The target is an SRPBCC family protein from Hymenobacter, and the sequence used here may be a single domain of it. The site combines an exposed β-strand, whose backbone is available for pairing, with a neighboring helical surface rich in hydrophobic side chains. The binder is a 63-residue minibinder. Every structure described here, and every effect on binding, is predicted by computation rather than measured.

Target sequence: MVYTNLVTALASFLRVVPIPLQQIFQAGRGIPAITGTSVVTPWNAVGQSRRVFFASGDSAREEITHYQEGRYFAYRVSEFTLGAKYVAKYAVGEWWRSEQAGQTTVRWRYTFVPKNVLVRPFLALFIRYRWLPYMRAAMARVQQAAAQQLPPANAPTR

Starting binder sequence: MEYVYVIDLWMFFDADGEVFSPELTYTRRRNASRETEEELDRRVEREAEEAFRRALERRRRRR

The two are predicted to dock like this:
């Protein structure tokens, strides 16, 4: 659910490198691998939504809420069937992209909204022991895939 | 007002393929190092807003 947002967002936002979902979102920390989505076309306009499917049979809904091509987009993740449904009301992902002097900056923010006050400690534990390690691993795979497909500037410099 | 958890990752891809990626992860928890986490939350939110405004401003000033 949340993990498909990460890969789709990076792939769509970078535009330079198509990154296979299976390479990025492998199972880990009790979170199942992503197996596909309800659509395979680009997901890139306000109001577009899709479902993301996991190897466990679980799914989640993702809807784009803001989209500025090449610069910013935001999406809402809801209708989880995974255990996150008991602790999170929804999540919001946001991406910023800017370029200057041949450098690209990408910022990714992910916000979890607790279902209620009683589940806050459980959401914190989920983030600490499941989401953060999984997110870091997925980001490392994205970075590695992007670096392998974007050749390093040669002896760069002049 | 709402109690939310925010994770913020920054990735910089420079011209020679080097990646500078300060992973700024924070959570807003009522009972943990409240002052420290709240201070980070505010800073990250300001930085995100400033980055967003600069991106919009750059788009308008492209001319």
């Amino acid at each position: 659910m949340v993990y498909t947002n990460l890969v789709t967002a990076l792939a769509s936002f970078l535009r330079v490198v198509p990154i296979p979902l299976q390479q990025i979102f492998q199972a880990g920390r009790g979170i199942p691998a992503i197996t596909g989505t309800s659509v395979v076309t680009p997901w890139n306009a306000v109001g577009q939504s899709r479902r993301v499917f996991f190897a466990s049979g679980d799914s989640a809904r993702e809807e784009i809420t803001h989209y500025q091509e090449g610069r910013y987009f935001a999406y809402r993740v809801s209708e989880f069937t995974l255990g996150a449904k008991y602790v999170a009301k929804y999540a919001v992902g946001e991406w910023w992209r800017s370029e200057q002097a041949g450098q690209t900056t990408v910022r990714w923010r992910y916000t979890f909204v607790p279902k209620n006050v009683l589940v806050r400690p459980f959401l914190a534990l989920f983030i600490r022991y499941r989401w953060l390690p999984y997110m870091r691993a997925a980001m490392a795979r994205v970075q590695q895939a992007a670096a392998q497909q974007l050749p390093p500037a040669n002896a760069p410099t002049r | 007002m709402e109690y939310v958890y925010v994770i913020d990752l920054w990735m910089f891809f420079d011209a020679d393929g080097e990646v500078f990626s300060p992973e700024l992860t924070y959570t807003r928890r009522r009972n943990a190092s409240r002052e420290t986490e709240e201070e980070l939350d505010r800073r990250v939110e300001r930085e995100a807003e400033e980055a967003f405004r600069r991106a919009l401003e750059r788009r308008r000033r492209r001319r």

In the starting model, the binder's first strand extends the target's sheet. Binder residues Y5, I7, L9, M11 and F13 form backbone hydrogen bonds with the target's F112, Y110, W108, V106 and T104, respectively, and turn their side chains toward the helices. The intervening residues lie across the opposite face of the sheet. All mutations are made in the binder, and each variant is compared with the baseline, the best design up to that point.

The first variant combines L to I at position 24, in the second strand, with V to A at position 44, in the helix. L24 has no consistent contact with the target, and V44 only grazes the target's R107. Predicted affinity rises, and both mutations enter the baseline. Neither new side chain holds a steady contact, although the binder's D41 gains a salt bridge to the target's R109 and its I7 loses touch with the target's W131. The helix may settle differently against the sheet, but this comparison cannot assign the gain to either mutation.

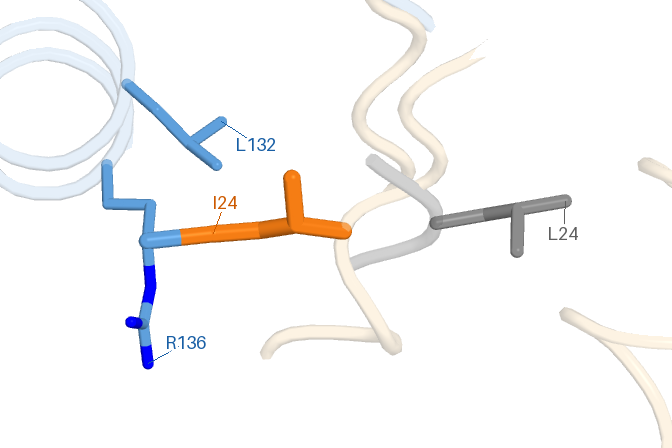
L to I at position 24 near the target's L132 and R136, with the old side chain in gray, the new one in orange and target residues in blue, as in all the close-ups. Each close-up shows one of several predicted models, with close polar atoms joined by dashes; the text follows the consensus of the predictions, so the two can differ.

The next variant changes D to L at position 8, in the first strand, where the aspartate forms salt bridges with the target's R107 and R109. Predicted affinity falls sharply, and the mutation is discarded. The model no longer places the binder with confidence, so no new contacts can be described. Leucine is close to aspartate in size but cannot offset the charge of two neighboring arginines, which probably accounts for the loss.

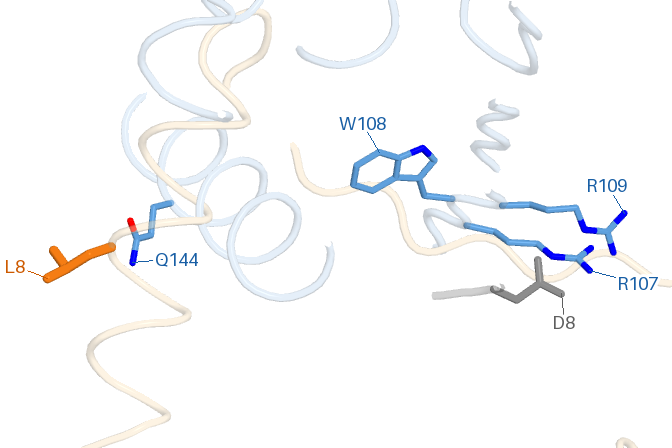
D to L at position 8, with the variant overlaid on the earlier pose beside the target's R107, W108, R109 and Q144.

In the second strand, P to M at position 22 replaces a proline that makes no lasting contact with the target. This variant outperforms the baseline in silico and takes its place. M22 lies against the target's M139, while the binder's I7 regains the target's W131 and its Y26 meets the target's L132. The binder's E47 pairs with the target's R107, although the D41 salt bridge and a hydrogen bond from the binder's Y5 disappear. Methionine plausibly extends the hydrophobic interface, and it also restores a backbone NH, whose absence makes proline awkward in a strand.

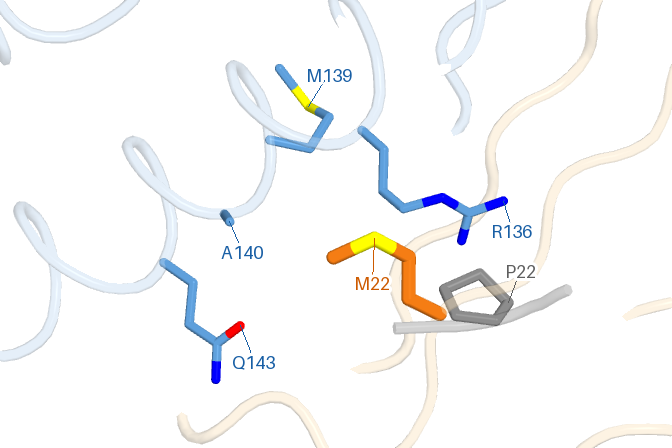
P to M at position 22, shown with the target's R136, M139, A140 and Q143.

The helix mutation E to L at position 49 alters a residue that only brushes the target's Q100. Predicted affinity is essentially unchanged, and the glutamate stays. L49 finds no steady partner, and elsewhere some contacts are traded for others, with the binder's F20 replacing its V19 against the target's Q143. A hydrophobic side chain seems to have little to bury itself against here.

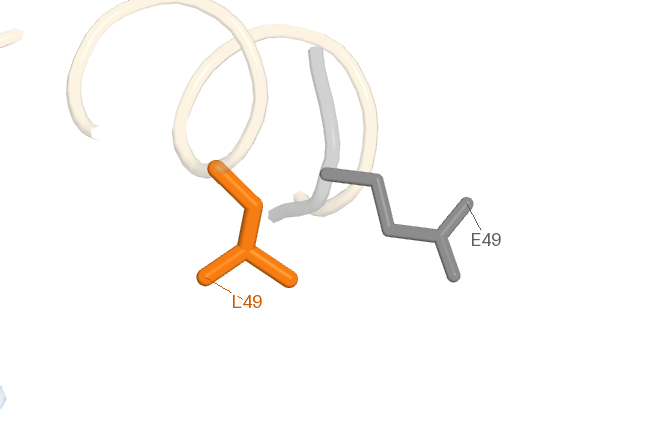
E to L at position 49, with the old binder overlaid on the new pose and no target residue near enough to draw.

Back in the first strand, W to K at position 10 exchanges a tryptophan that rests on the target's T105 and R107. The variant scores below the baseline and is set aside. The lysine still reaches R107 but brings a positive charge close to it, and the T105 contact is gone. Repulsion is a likely cause, together with the loss of an aromatic face of the kind arginine often stacks against.

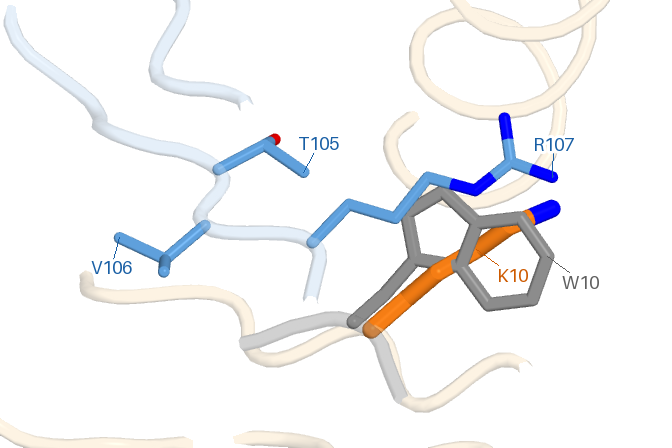
W to K at position 10, next to the target's T105, V106 and R107.

The mutation E to R at position 18 reverses the charge of a loop residue with no regular target contact. It is expected to enhance affinity and is carried forward. R18 lies against the target's L150 and donates a hydrogen bond to the backbone of the target's P151. The long side chain appears to extend the interface at its rim, offering both an aliphatic stem for packing and a polar tip.

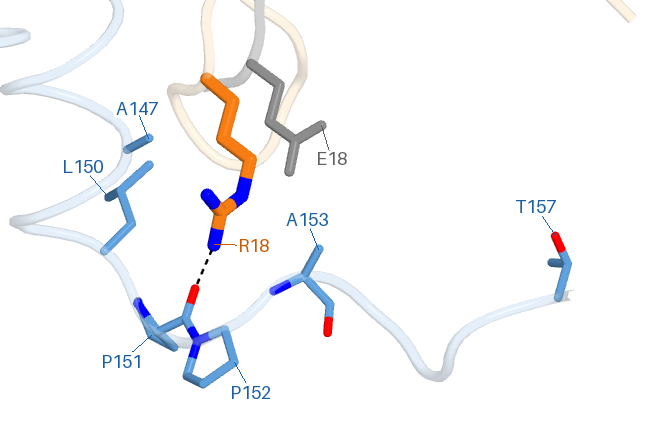
E to R at position 18, with the target's A147, L150, P151, P152, A153 and T157.

In the same loop, D to K at position 14 replaces an aspartate in marginal contact with the target's Q103. Predicted affinity is lower, so D14 is retained. The lysine merely skims the target's G102 and Q103, while the binder's W10, M11 and F52 lose contacts with the target's T105, V142 and Q100, respectively. Aspartate often stabilizes turns, and replacing it may disturb the loop and its neighbors, though the contacts do not establish this.

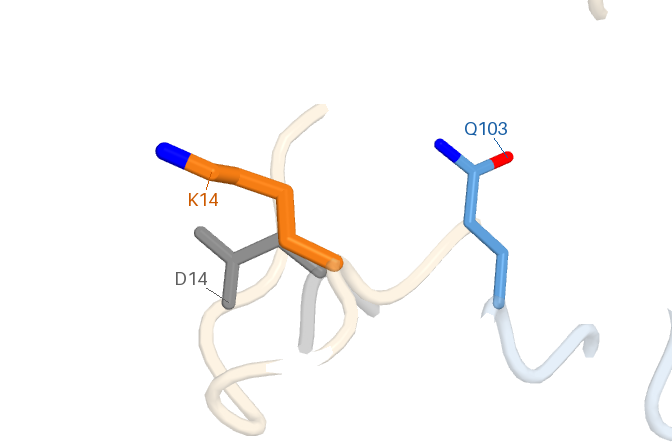
D to K at position 14, beside the target's Q103.

Another variant pairs E to R at position 2 with E to Q at position 47. Near the N-terminus, E2 lightly touches the target's K89, V113 and R120; in the helix, E47 forms a salt bridge with the target's R107. The pair underperforms in silico, and neither mutation is kept. Both new side chains lack steady contacts, and the binder's D41 takes up salt bridges to the target's R107 and R109. Each mutation removes a negative charge near basic target residues, so either or both could be responsible.

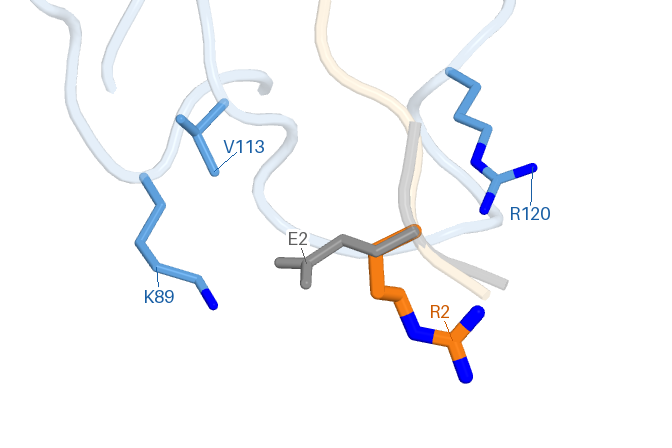
E to R at position 2, shown with the target's K89, V113 and R120.

The mutation A to V at position 44 restores the starting residue where alanine now sits against the target's W96. This reversion is expected to reduce affinity, and A44 remains. Valine also contacts W96, so no lost partner explains the result. Its β-branched side chain is bulkier and less suited to a helix, either of which could matter. The comparison suggests that alanine contributed to the gain in the first variant.

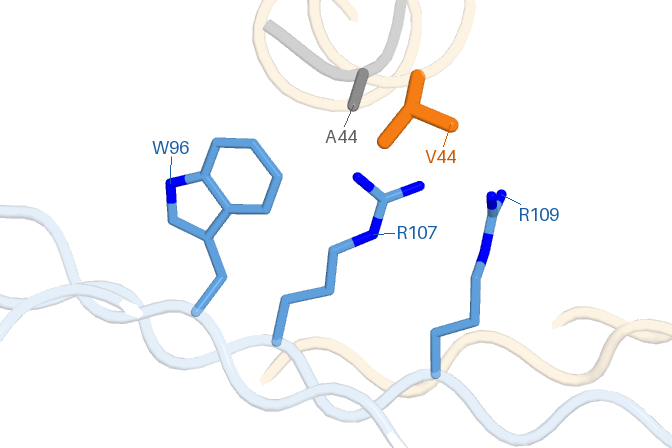
A to V at position 44, with the old binder overlaid on the new pose near the target's W96, R107 and R109.

Position 49 is revisited with E to R, again replacing the glutamate at the fringe of the target's Q100. The variant scores above the baseline and succeeds it. Arginine touches Q100 just as faintly, and the new contact is a distant hydrogen bond from the binder's E37 to the target's Q68. The contacts do not explain the gain. Since leucine made no difference here, removing the negative charge seems insufficient, and arginine may instead improve the charge balance along the binder's own helix.

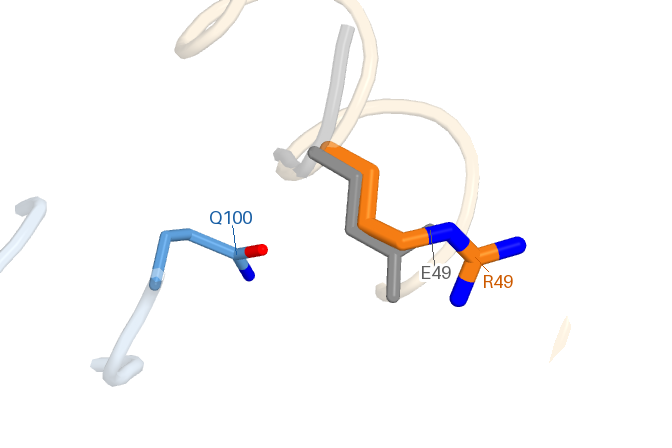
E to R at position 49, near the target's Q100.

The following variant joins L to I at position 9 with E to L at position 47. L9 pairs through its backbone with the target's W108 and nestles against the target's M135 and M139, while E47 holds its salt bridge to the target's R107. Predicted affinity is much lower, and the baseline stands. I9 keeps the leucine's contacts and adds side-chain contact with W108, but L47 has no steady partner, and the binder's I7 and F13 part from the target's W131 and V106. The lost salt bridge, an altered fit in the hydrophobic core, or both may be to blame. Compensating salt bridges from the binder's D41 again fail to rescue a variant lacking E47.

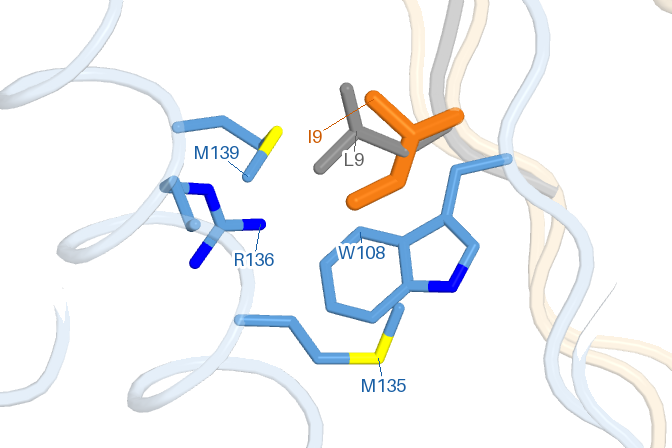
L to I at position 9, among the target's W108, M135, R136 and M139.

The mutation E to A at position 38 shortens a helix residue that does not steadily engage the target. Predicted affinity holds level, and the mutation is not adopted. Alanine is equally uninvolved, consistent with a position outside the interface.

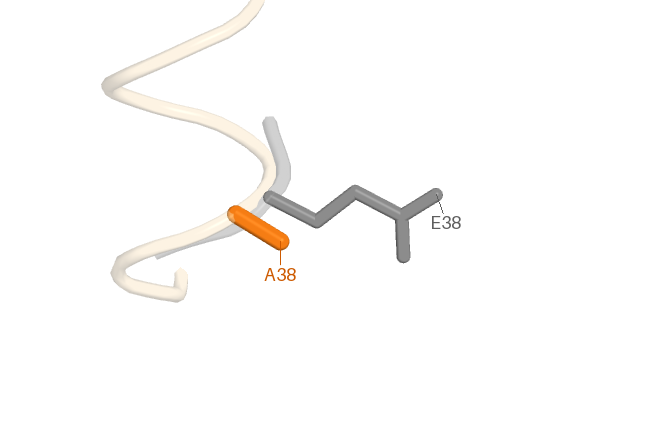
E to A at position 38, with no target residue within drawing distance.

With W to Y at position 10, a different aromatic replaces the tryptophan lying on the target's T105 and R107. The variant performs on a par with the baseline in silico, so W10 stays. Tyrosine gives up T105 but both packs against R107 and hydrogen bonds to it. Taken with the lysine result, this suggests that an uncharged aromatic ring suits the position and that it need not be tryptophan.

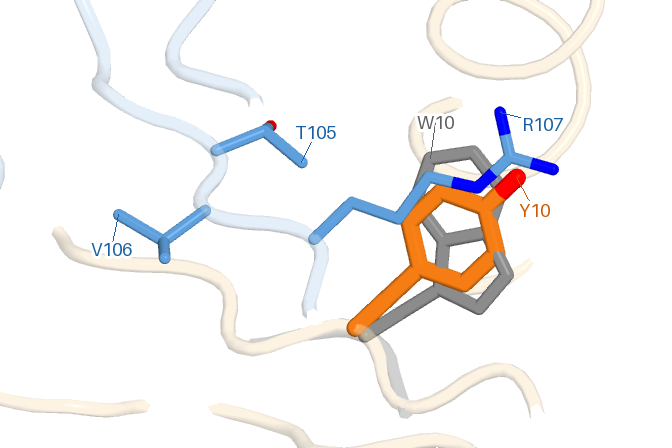
W to Y at position 10, alongside the target's T105, V106 and R107.

A further variant combines A to E at position 15, in the loop, with A to M at position 48, in the helix. A15 scarcely reaches the target's Q103, and A48 has only glancing contact with the target's S98 and Q100. Predicted affinity hardly moves, and both alanines are retained. E15 now contacts the target's G102 and Q103, and M48 spreads across the target's W96, R97, T105 and R107. The broader interface brings no net benefit, perhaps because ordering flexible side chains and burying polar groups carry costs of their own.

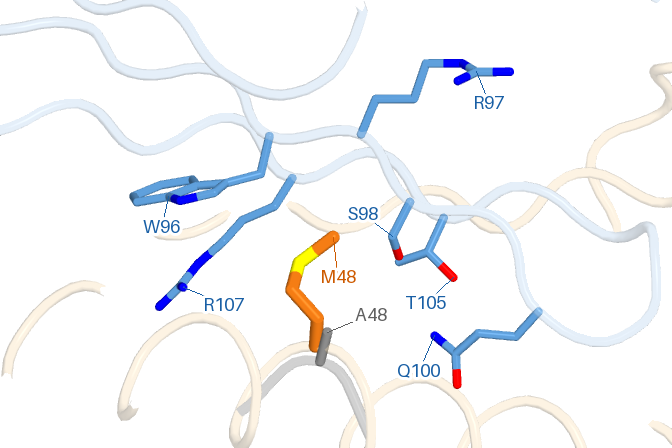
A to M at position 48, with the target's W96, R97, S98, Q100, T105 and R107.

The mutation I to L at position 24 returns the starting residue to a place where isoleucine now touches the target's L132. It scores about even with the baseline, which keeps I24. Leucine lies instead against the target's M135, R136 and M139. Either isomer appears to suit this surface, which further points to A44 as the useful change in the first variant.

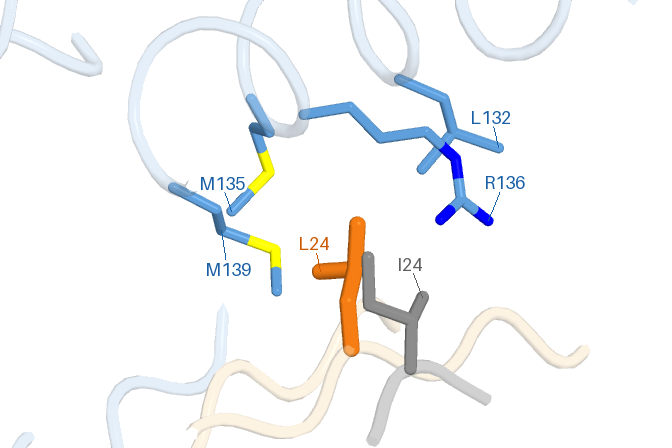
I to L at position 24, shown with the target's L132, M135, R136 and M139.

In the first strand, M to L at position 11 changes a residue that pairs with the backbone of the target's V106 and contacts the target's M139 and Q143. No appreciable change in affinity is predicted, and methionine is kept. Leucine preserves the backbone pairing and the M139 contact but loses Q143, which seems dispensable for this side chain.

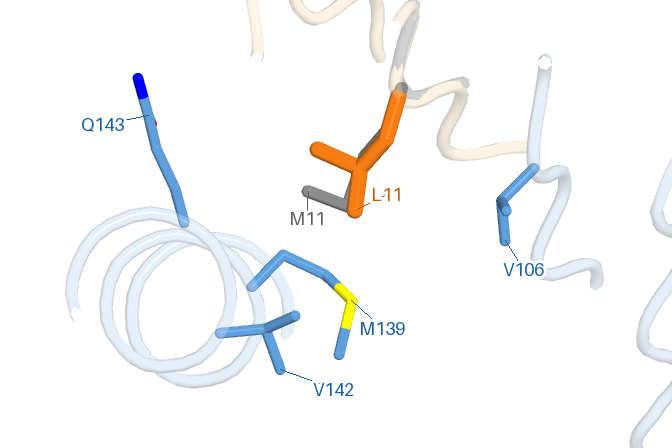
M to L at position 11, near the target's V106, M139, V142 and Q143.

The best design overall is therefore the variant that introduced R49. It carries E to R at position 18, P to M at 22, L to I at 24, V to A at 44 and E to R at 49. Its predicted affinity is far higher than that of the starting binder, and its interface is modelled with confidence. The contacts first seen for R18 and M22 are not steady features of this model, so the explanations based on them remain tentative.

Final binder sequence: MEYVYVIDLWMFFDADGRVFSMEITYTRRRNASRETEEELDRRAEREAREAFRRALERRRRRR

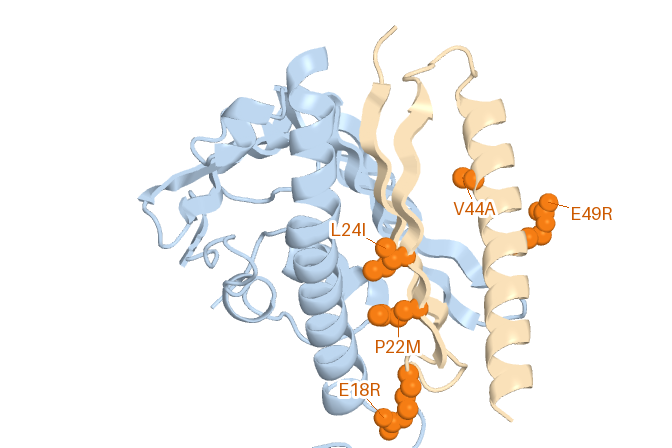
The final complex, with the target in pale blue, the binder in pale orange and the side chains that differ from the start as orange spheres.

For this target, the predictions favor a binder strand that pairs with the target's edge from T104 to F112 and presents hydrophobic side chains at positions 5, 7, 9, 11 and 13, most of them against the target's helices. Methionine or leucine serves at 11, whereas leucine remains the safer choice at 9; positions 5, 7 and 13 were not varied. On the opposite face, the target's R107 and R109 call for aspartate at binder position 8 and an aromatic residue at 10, and probably for glutamate at 47, although that residue was never changed alone. Around this core, the models prefer alanine at 44 against the target's W96, methionine over proline at 22, either leucine or isoleucine at 24, aspartate over lysine at 14, and arginine at the peripheral positions 18 and 49. They argue against removing acidic partners from the target's arginine pair or placing a positive charge at position 10, and they give no reason to add bulk at the rim merely to make more contact.